# Side chains at the interface of a GreA minibinder

The target was the bacterial transcription elongation factor GreA.

Target sequence: MAKNELFLTRAGYKKLQDELDHLKKVKRKELSKAIGEAIAEGDLKENAGYDTAKNLQGMNEARIRQVESILSWAKIIEDVKVNEAEICVGSYVHMVNIDTKDEVKYRLLSGAEADIDNDEISYESPVGVALMGHKEKDIVEIEVHAGKLKYKILKISREKC

Starting binder sequence: QMTDVKLLILTKKMALDSKDPEDKEFATNFYKRFNKGIIRLYFGPPASGTSEEYRMIILKEGGISLEEHELAIRKVIEFLQ

Backbone model:
Amino acid sequence: MAKNELFLTRAGYKKLQDELDHLKKVKRKELSKAIGEAIAEGDLKENAGYDTAKNLQGMNEARIRQVESILSWAKIIEDVKVNEAEICVGSYVHMVNIDTKDEVKYRLLSGAEADIDNDEISYESPVGVALMGHKEKDIVEIEVHAGKLKYKILKISREKC
Amino acid sequence: QMTDVKLLILTKKMALDSKDPEDKEFATNFYKRFNKGIIRLYFGPPASGTSEEYRMIILKEGGISLEEHELAIRKVIEFLQ
């Protein structure tokens, strides 16, 4: 994977576009209105409504910038030709922890869309980085703060099994 | 020295191999919750912090009290003897 590339599923890209539209067209306007109303009330030395609204506005603008950056760099995973023998963006990986014998299945996606509760991990995570480029039957050791995690790759696919 | 990964592995061994039914049940439950914390920390977005901060994240994500964590360590040490 090239250093400056970010990959999203087509659905993930659309979801971020929808989020961006909402942040710009709905939330930005709601926050501007809330700030204006707080100002209109306020010859108060402290105005909790104003402080809260300003903080939320800052967070909203930061998220807008983040999503705009993501979308400007993003490539669509479904449109990229890859070597299916190696773990790469979009891969479904079935592997076993050598020490515990637990088997896990995850899909590698960008941190911008990956949801661990849907068995998706970031290719930027400690485990995701360590898995990238490996092949079936490889043993991958991942050094983390808590020790060393060891997995054996059982199967790699581009489609959910 | 009991790292979080070593505790995870030994708790799994205790869940599988202990001859004491109460210890076996404790280890099984603890392993599930501790493993969840490990997965969320190291399979999720990168985090920064000290080893103690990482441990507290793991415990929080697994719903594990400090007392349960200490008990798990004691039980694992006893199991190895």
């Amino acid at each position: 994977m090239a250093k400056n590339e970010l990959f999203l599923t087509r659905a993930g890209y659309k979801k971020l576009q929808d989020e961006l539209d909402h942040l710009k067209k709905v939330k930005r306007k709601e926050l501007s209105k809330a700030i204006g109303e707080a100002i209109a009330e306020g010859d108060l030395k402290e105005n909790a409504g104003y402080d809260t609204a300003k903080n939320l506005q800052g967070m909203n603008e930061a998220r807008i910038r983040q999503v705009e950056s993501i979308l400007s760099w993003a490539k669509i995973i479904e449109d990229v030709k890859v070597n299916e023998a190696e773990i790469c963006v979009g891969s479904y990986v079935h592997m076993v922890n050598i020490d515990t014998k637990d088997e896990v299945k995850y899909r590698l996606l960008s941190g911008a869309e990956a949801d661990i509760d849907n068995d998706e991990i970031s290719y930027e995570s400690p485990v995701g980085v360590a898995l990238m480029g490996h092949k079936e039957k490889d043993i991958v050791e991942i050094e983390v703060h808590a020790g060393k995690l060891k997995y054996k790759i059982l199967k790699i696919s581009r489609e959910k099994c | 020295q009991m790292t979080d990964v070593k505790l995870l592995i030994l708790t799994k061994k205790m869940a599988l191999d202990s001859k004491d039914p109460e210890d076996k049940e404790f280890a099984t439950n603890f392993y599930k919750r501790f493993n969840k914390g490990i997965i969320r920390l190291y399979f999720g977005p990168p985090a920064s912090g000290t080893s103690e901060e990482y441990r507290m994240i793991i415990l929080k994500e697994g719903g594990i009290s400090l007392e349960e964590h200490e008990l798990a360590i004691r039980k694992v040490i006893e199991f190895l003897q």

All structures and outcomes described here came from computational predictions, not from experiments.

## Helix 2 and the loop beyond it

The first mutant, P45G, was predicted to improve binding. In the loop after binder helix 2, proline had made no steady contact with GreA, and glycine only grazed target S122, E124, S125 and P126. Nearby, binder R40 gained packing against target I116, while binder Y42 gained a backbone hydrogen bond to target S125 and contact with P126. Binder Y31 stopped packing against target D102. A more flexible loop may have let helix 2 settle onto the surface. This mutant became the current lead.

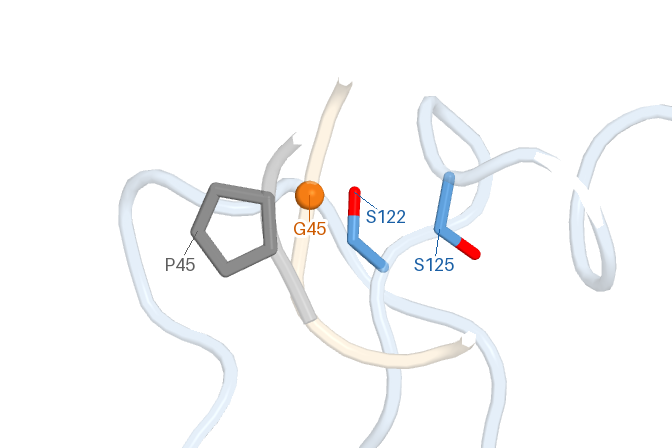
P45G near target S122 and S125, with the old side chain in gray, the new residue in orange and target residues in blue. Here and below, any dashes link polar atoms that lie close in one sampled model; some don't hold up in repeat predictions, and the text doesn't count them.

Y42L, in helix 2, was predicted to impair binding severely. The tyrosine had rested against target P126, V144, A146 and L149, with its backbone hydrogen-bonded to target S125 and V127. With leucine, the binder could not be placed reliably. A shorter, branched side chain perhaps could not cover this nonpolar patch as the flat ring had.

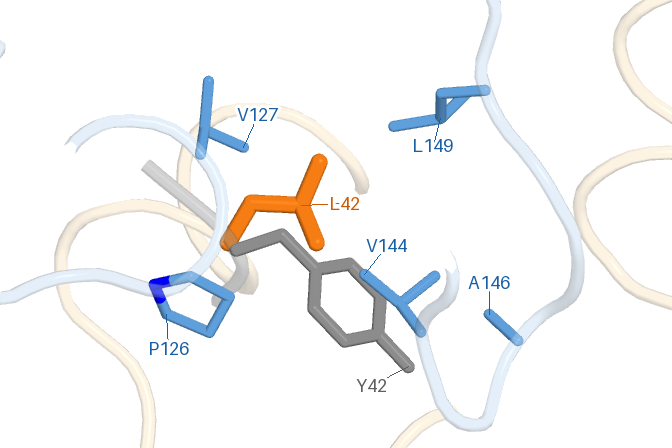
Y42L with target P126, V127, V144, A146 and L149.

A large predicted impairment also followed Y42I, which gave no dependable model of the complex. Isoleucine is nonpolar like the target patch around V144 and L149, so hydrophobicity alone seemed insufficient to replace the tyrosine.

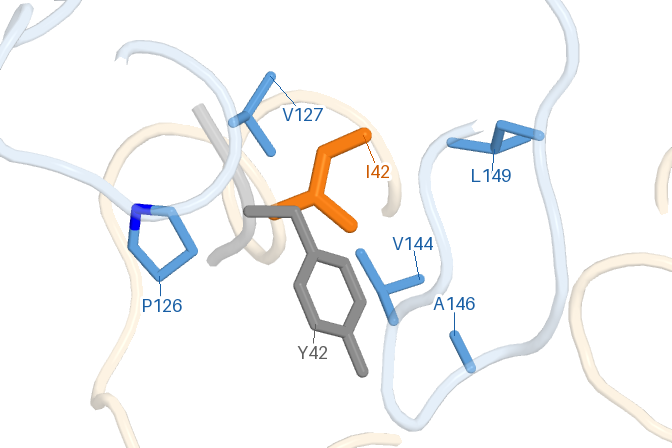
Y42I beside target P126, V127, V144, A146 and L149.

R40Y, in the same helix, left predicted binding about the same. Both side chains lay against target I116, and tyrosine replaced the salt bridge to target D117 with a hydrogen bond. Binder Y31 regained its packing against target D102, while binder D4 lost a backbone hydrogen bond with target A146. Packing plus a polar partner for the aspartate appeared to serve about as well without the charge. The current lead kept R40.

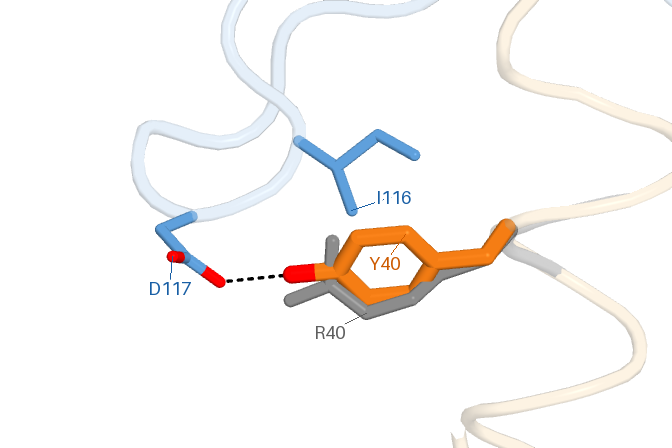
R40Y with target I116 and D117.

Y42W was predicted to impair binding greatly. No trustworthy bound arrangement emerged, although tryptophan is aromatic too. Its larger ring system may not have fitted where tyrosine lay between target P126 and L149. Together with the aliphatic changes, this suggested a site selective for shape.

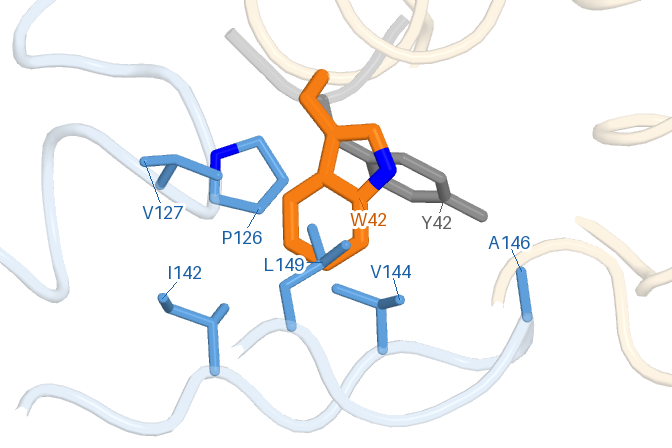
Y42W laid onto the earlier design's pose, with target P126, V127, I142, V144, A146 and L149.

## Around target T100 and D102

The change K12H, in binder helix 1, was predicted to impair binding. Lysine had formed a salt bridge with target D102, whereas histidine simply leaned against target T100. Histidine is shorter and mostly uncharged at neutral pH, so losing the charge pair was a plausible cause.

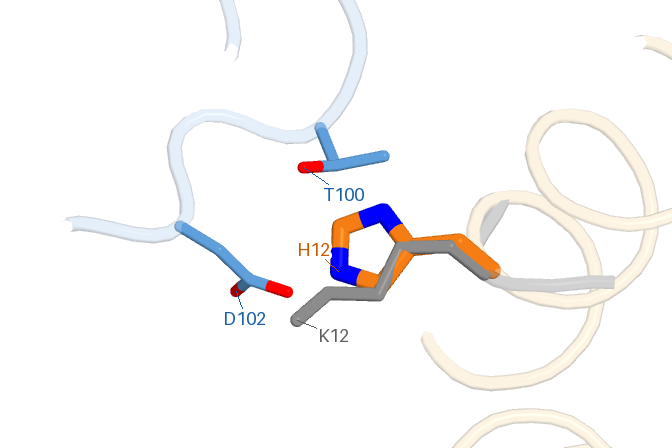
K12H beside target T100 and D102.

With Y31D, in binder helix 2, predicted binding was sharply impaired. The tyrosine had packed against target T100 and hydrogen-bonded to D102, and the mutant had no reliable placement. Aspartate removed the ring and would have brought a negative charge near target D102, probably replacing an attraction with a repulsion.

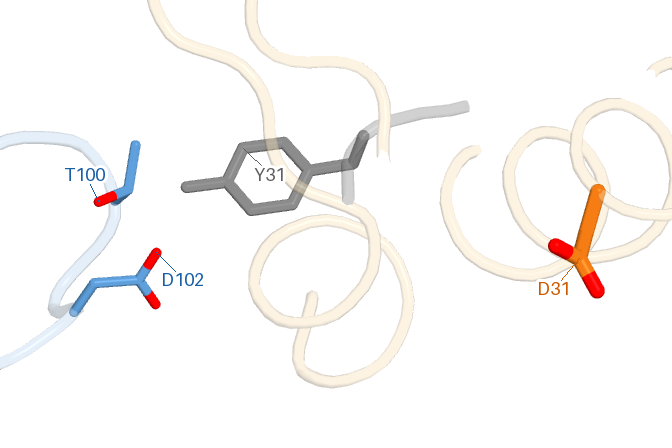
Y31D laid onto the earlier design's pose, with target T100 and D102.

K12I was predicted to impair binding by a wide margin. The binder's position became uncertain, leaving no new contacts to interpret. Like histidine, isoleucine could not reproduce the salt bridge to target D102, but its side chain also lacks any polar group. That might explain its greater cost beside an acidic residue. The current lead retained both K12 and Y31.

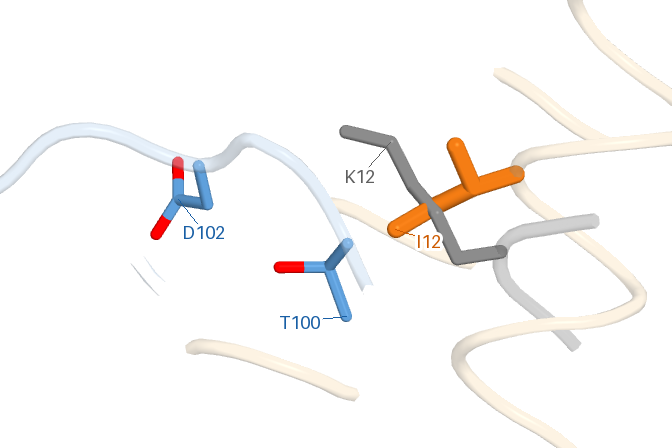
K12I with target T100 and D102.

## The target's nonpolar surfaces

F43L, in binder helix 2, was predicted to impair binding. Phenylalanine had nestled among target Y106, I121, V127 and Y151. Leucine lost contact with Y151 but kept the rest, along with the backbone hydrogen bonds to target S122 and S125, and binder Y31 gained packing against target D102. The smaller side chain probably filled the pocket less completely.

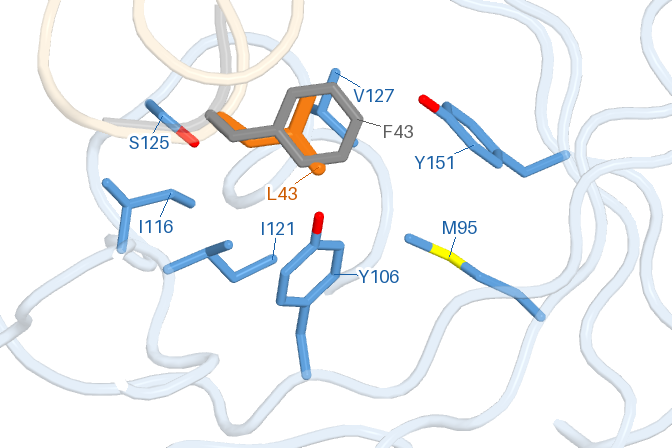
F43L among target M95, Y106, I116, I121, S125, V127 and Y151.

For Y42Q, the prediction was a severe impairment of binding. Tyrosine's contacts with target P126, V144, A146 and L149 gave way to an unresolved interface. Glutamine can form hydrogen bonds but has no broad nonpolar face, so polarity alone seemed no better a substitute than hydrophobicity alone.

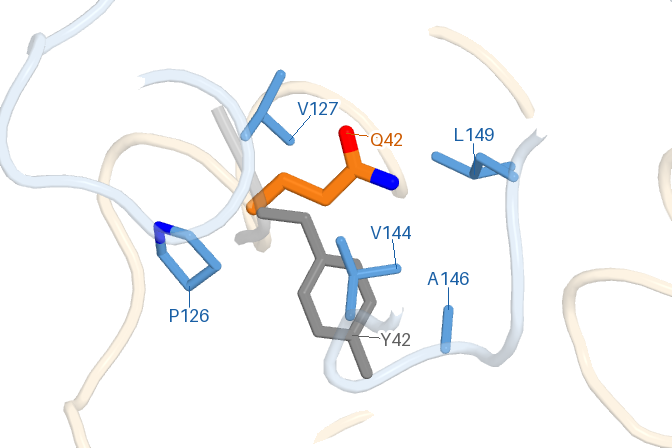
Y42Q with target P126, V127, V144, A146 and L149.

V5A, in binder helix 1, was predicted to impair binding. Valine had touched target A146, G147 and L149 and shared a backbone hydrogen bond with A146. Alanine retained only the G147 contact. A new backbone hydrogen bond from binder S51 to target H145 apparently did not compensate, suggesting that valine's bulk helped seat the start of helix 1.

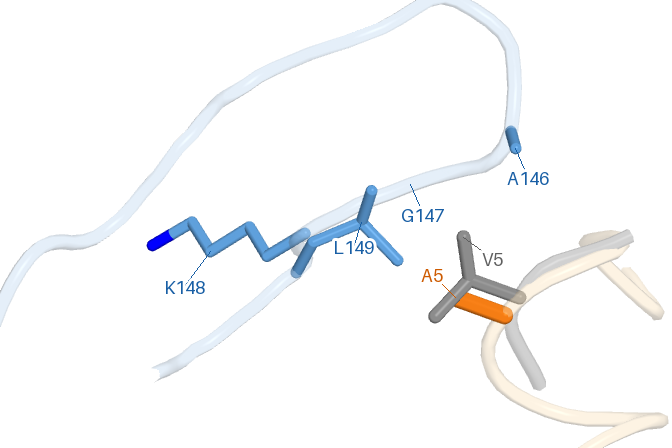
V5A beside target A146, G147, K148 and L149.

Predicted binding was heavily impaired by F43V, and no convincing complex was obtained. Valine is shorter than leucine and presumably left still more of the pocket formed by target Y106, I121, V127 and Y151 empty. Its lower preference for helices could also have contributed. The current lead still differed from the start only by P45G.

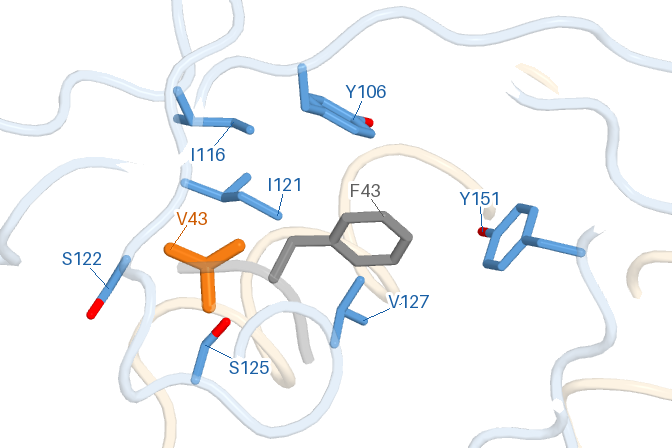
F43V among target Y106, I116, I121, S122, S125, V127 and Y151.

## The target loop at H145 and A146

T3N, in the loop before binder helix 1, was predicted to improve binding. Threonine had hydrogen-bonded to the backbone of target A146, whereas asparagine packed against that residue. This exchange did not readily explain the gain. T3N joined P45G in the current lead.

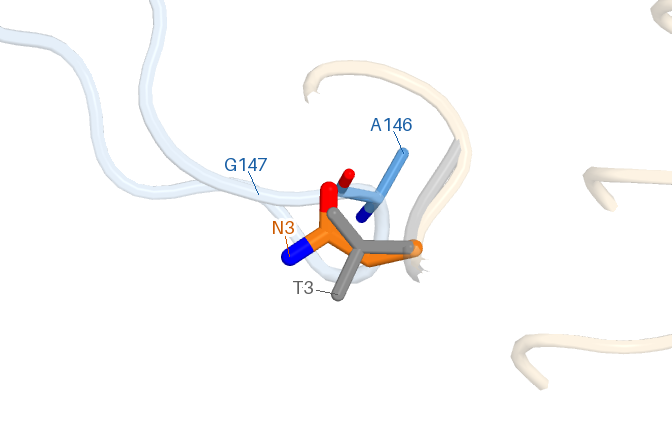
T3N with target A146 and G147.

Y54Q, in binder helix 3, was predicted to improve binding greatly. Both side chains rested against target H145, and the contact differences lay elsewhere. Binder S51 now touched H145 as well, and binder K12 exchanged packing against target T100 for a hydrogen bond to its backbone. Binder Y42 and P46 lost contact with target P126 and E124, respectively. The slimmer, more flexible glutamine may have let the binder reseat, although these shifts did not clearly account for so large a gain. The change was carried into the current lead.

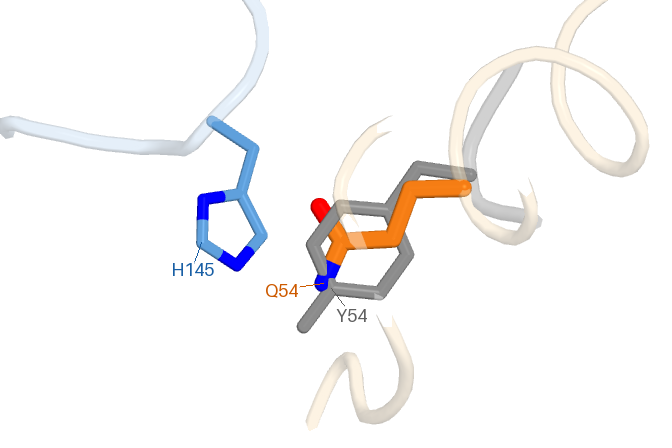
Y54Q beside target H145.

Y42I, repeated on this new background, was predicted to impair binding severely. Isoleucine packed against target V127, V144 and L149, but lost the tyrosine's packing against target A146 and its hydrogen bonds with S125, V127 and A146. Neighboring binder F43 also lost its backbone hydrogen bonds to target S122 and S125. New hydrogen bonds from binder G49 to target H145, and from binder Q54 to the backbone of target H145 and A146, did not make up the difference. Tyrosine thus seemed to hold the adjoining binder backbone against the target, and it was retained.

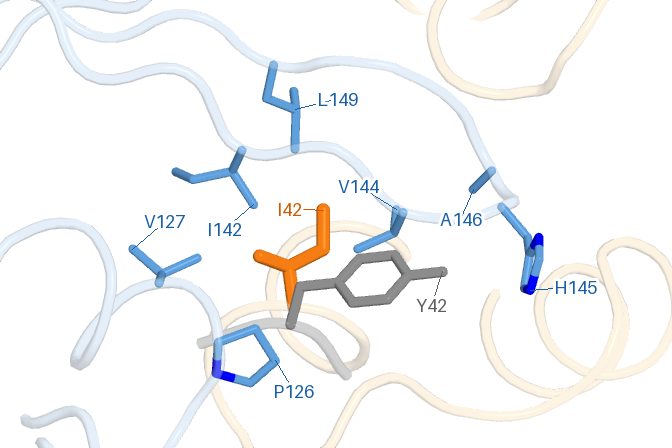
Y42I with target P126, V127, I142, V144, H145, A146 and L149.

## The interface as a whole

The best design combined T3N, P45G and Y54Q. It had a confidently modelled interface and was predicted to bind far better than the starting design.

Final binder sequence: QMNDVKLLILTKKMALDSKDPEDKEFATNFYKRFNKGIIRLYFGGPASGTSEEQRMIILKEGGISLEEHELAIRKVIEFLQ

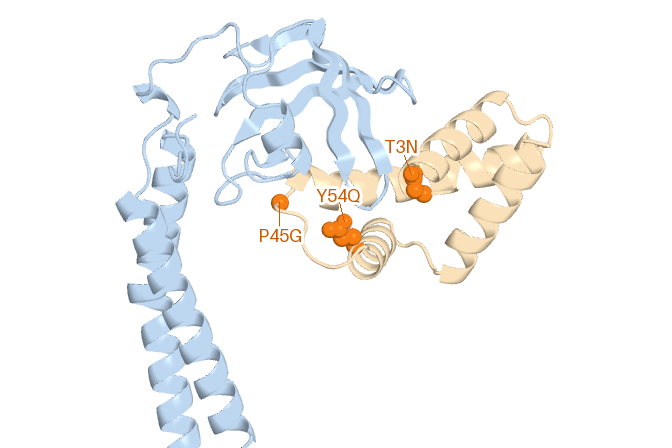
The final complex, with GreA in pale blue, the binder in pale orange and the side chains that differ from the start as orange spheres.

Against GreA, the predictions favored an interface built on neighboring aromatic residues in binder helix 2. Position 42 called for tyrosine over target V144, A146 and L149, and position 43 for phenylalanine among target Y106, I121, V127 and Y151, each with its backbone hydrogen-bonded to the target. Around this core, they favored a positively charged K12 and a hydrogen-bonding Y31 on the binder facing target D102, and the nonpolar bulk of binder V5 against target A146, G147 and L149. Binder position 40 accepted arginine or tyrosine. At the edges, glycine at 45, asparagine at 3 and especially glutamine at 54 were preferred, for less certain reasons.

The predictions argued against replacing binder Y42 with an aliphatic residue, glutamine or tryptophan, shrinking binder F43 or V5, giving up the lysine's salt bridge, or placing an acidic side chain opposite target D102.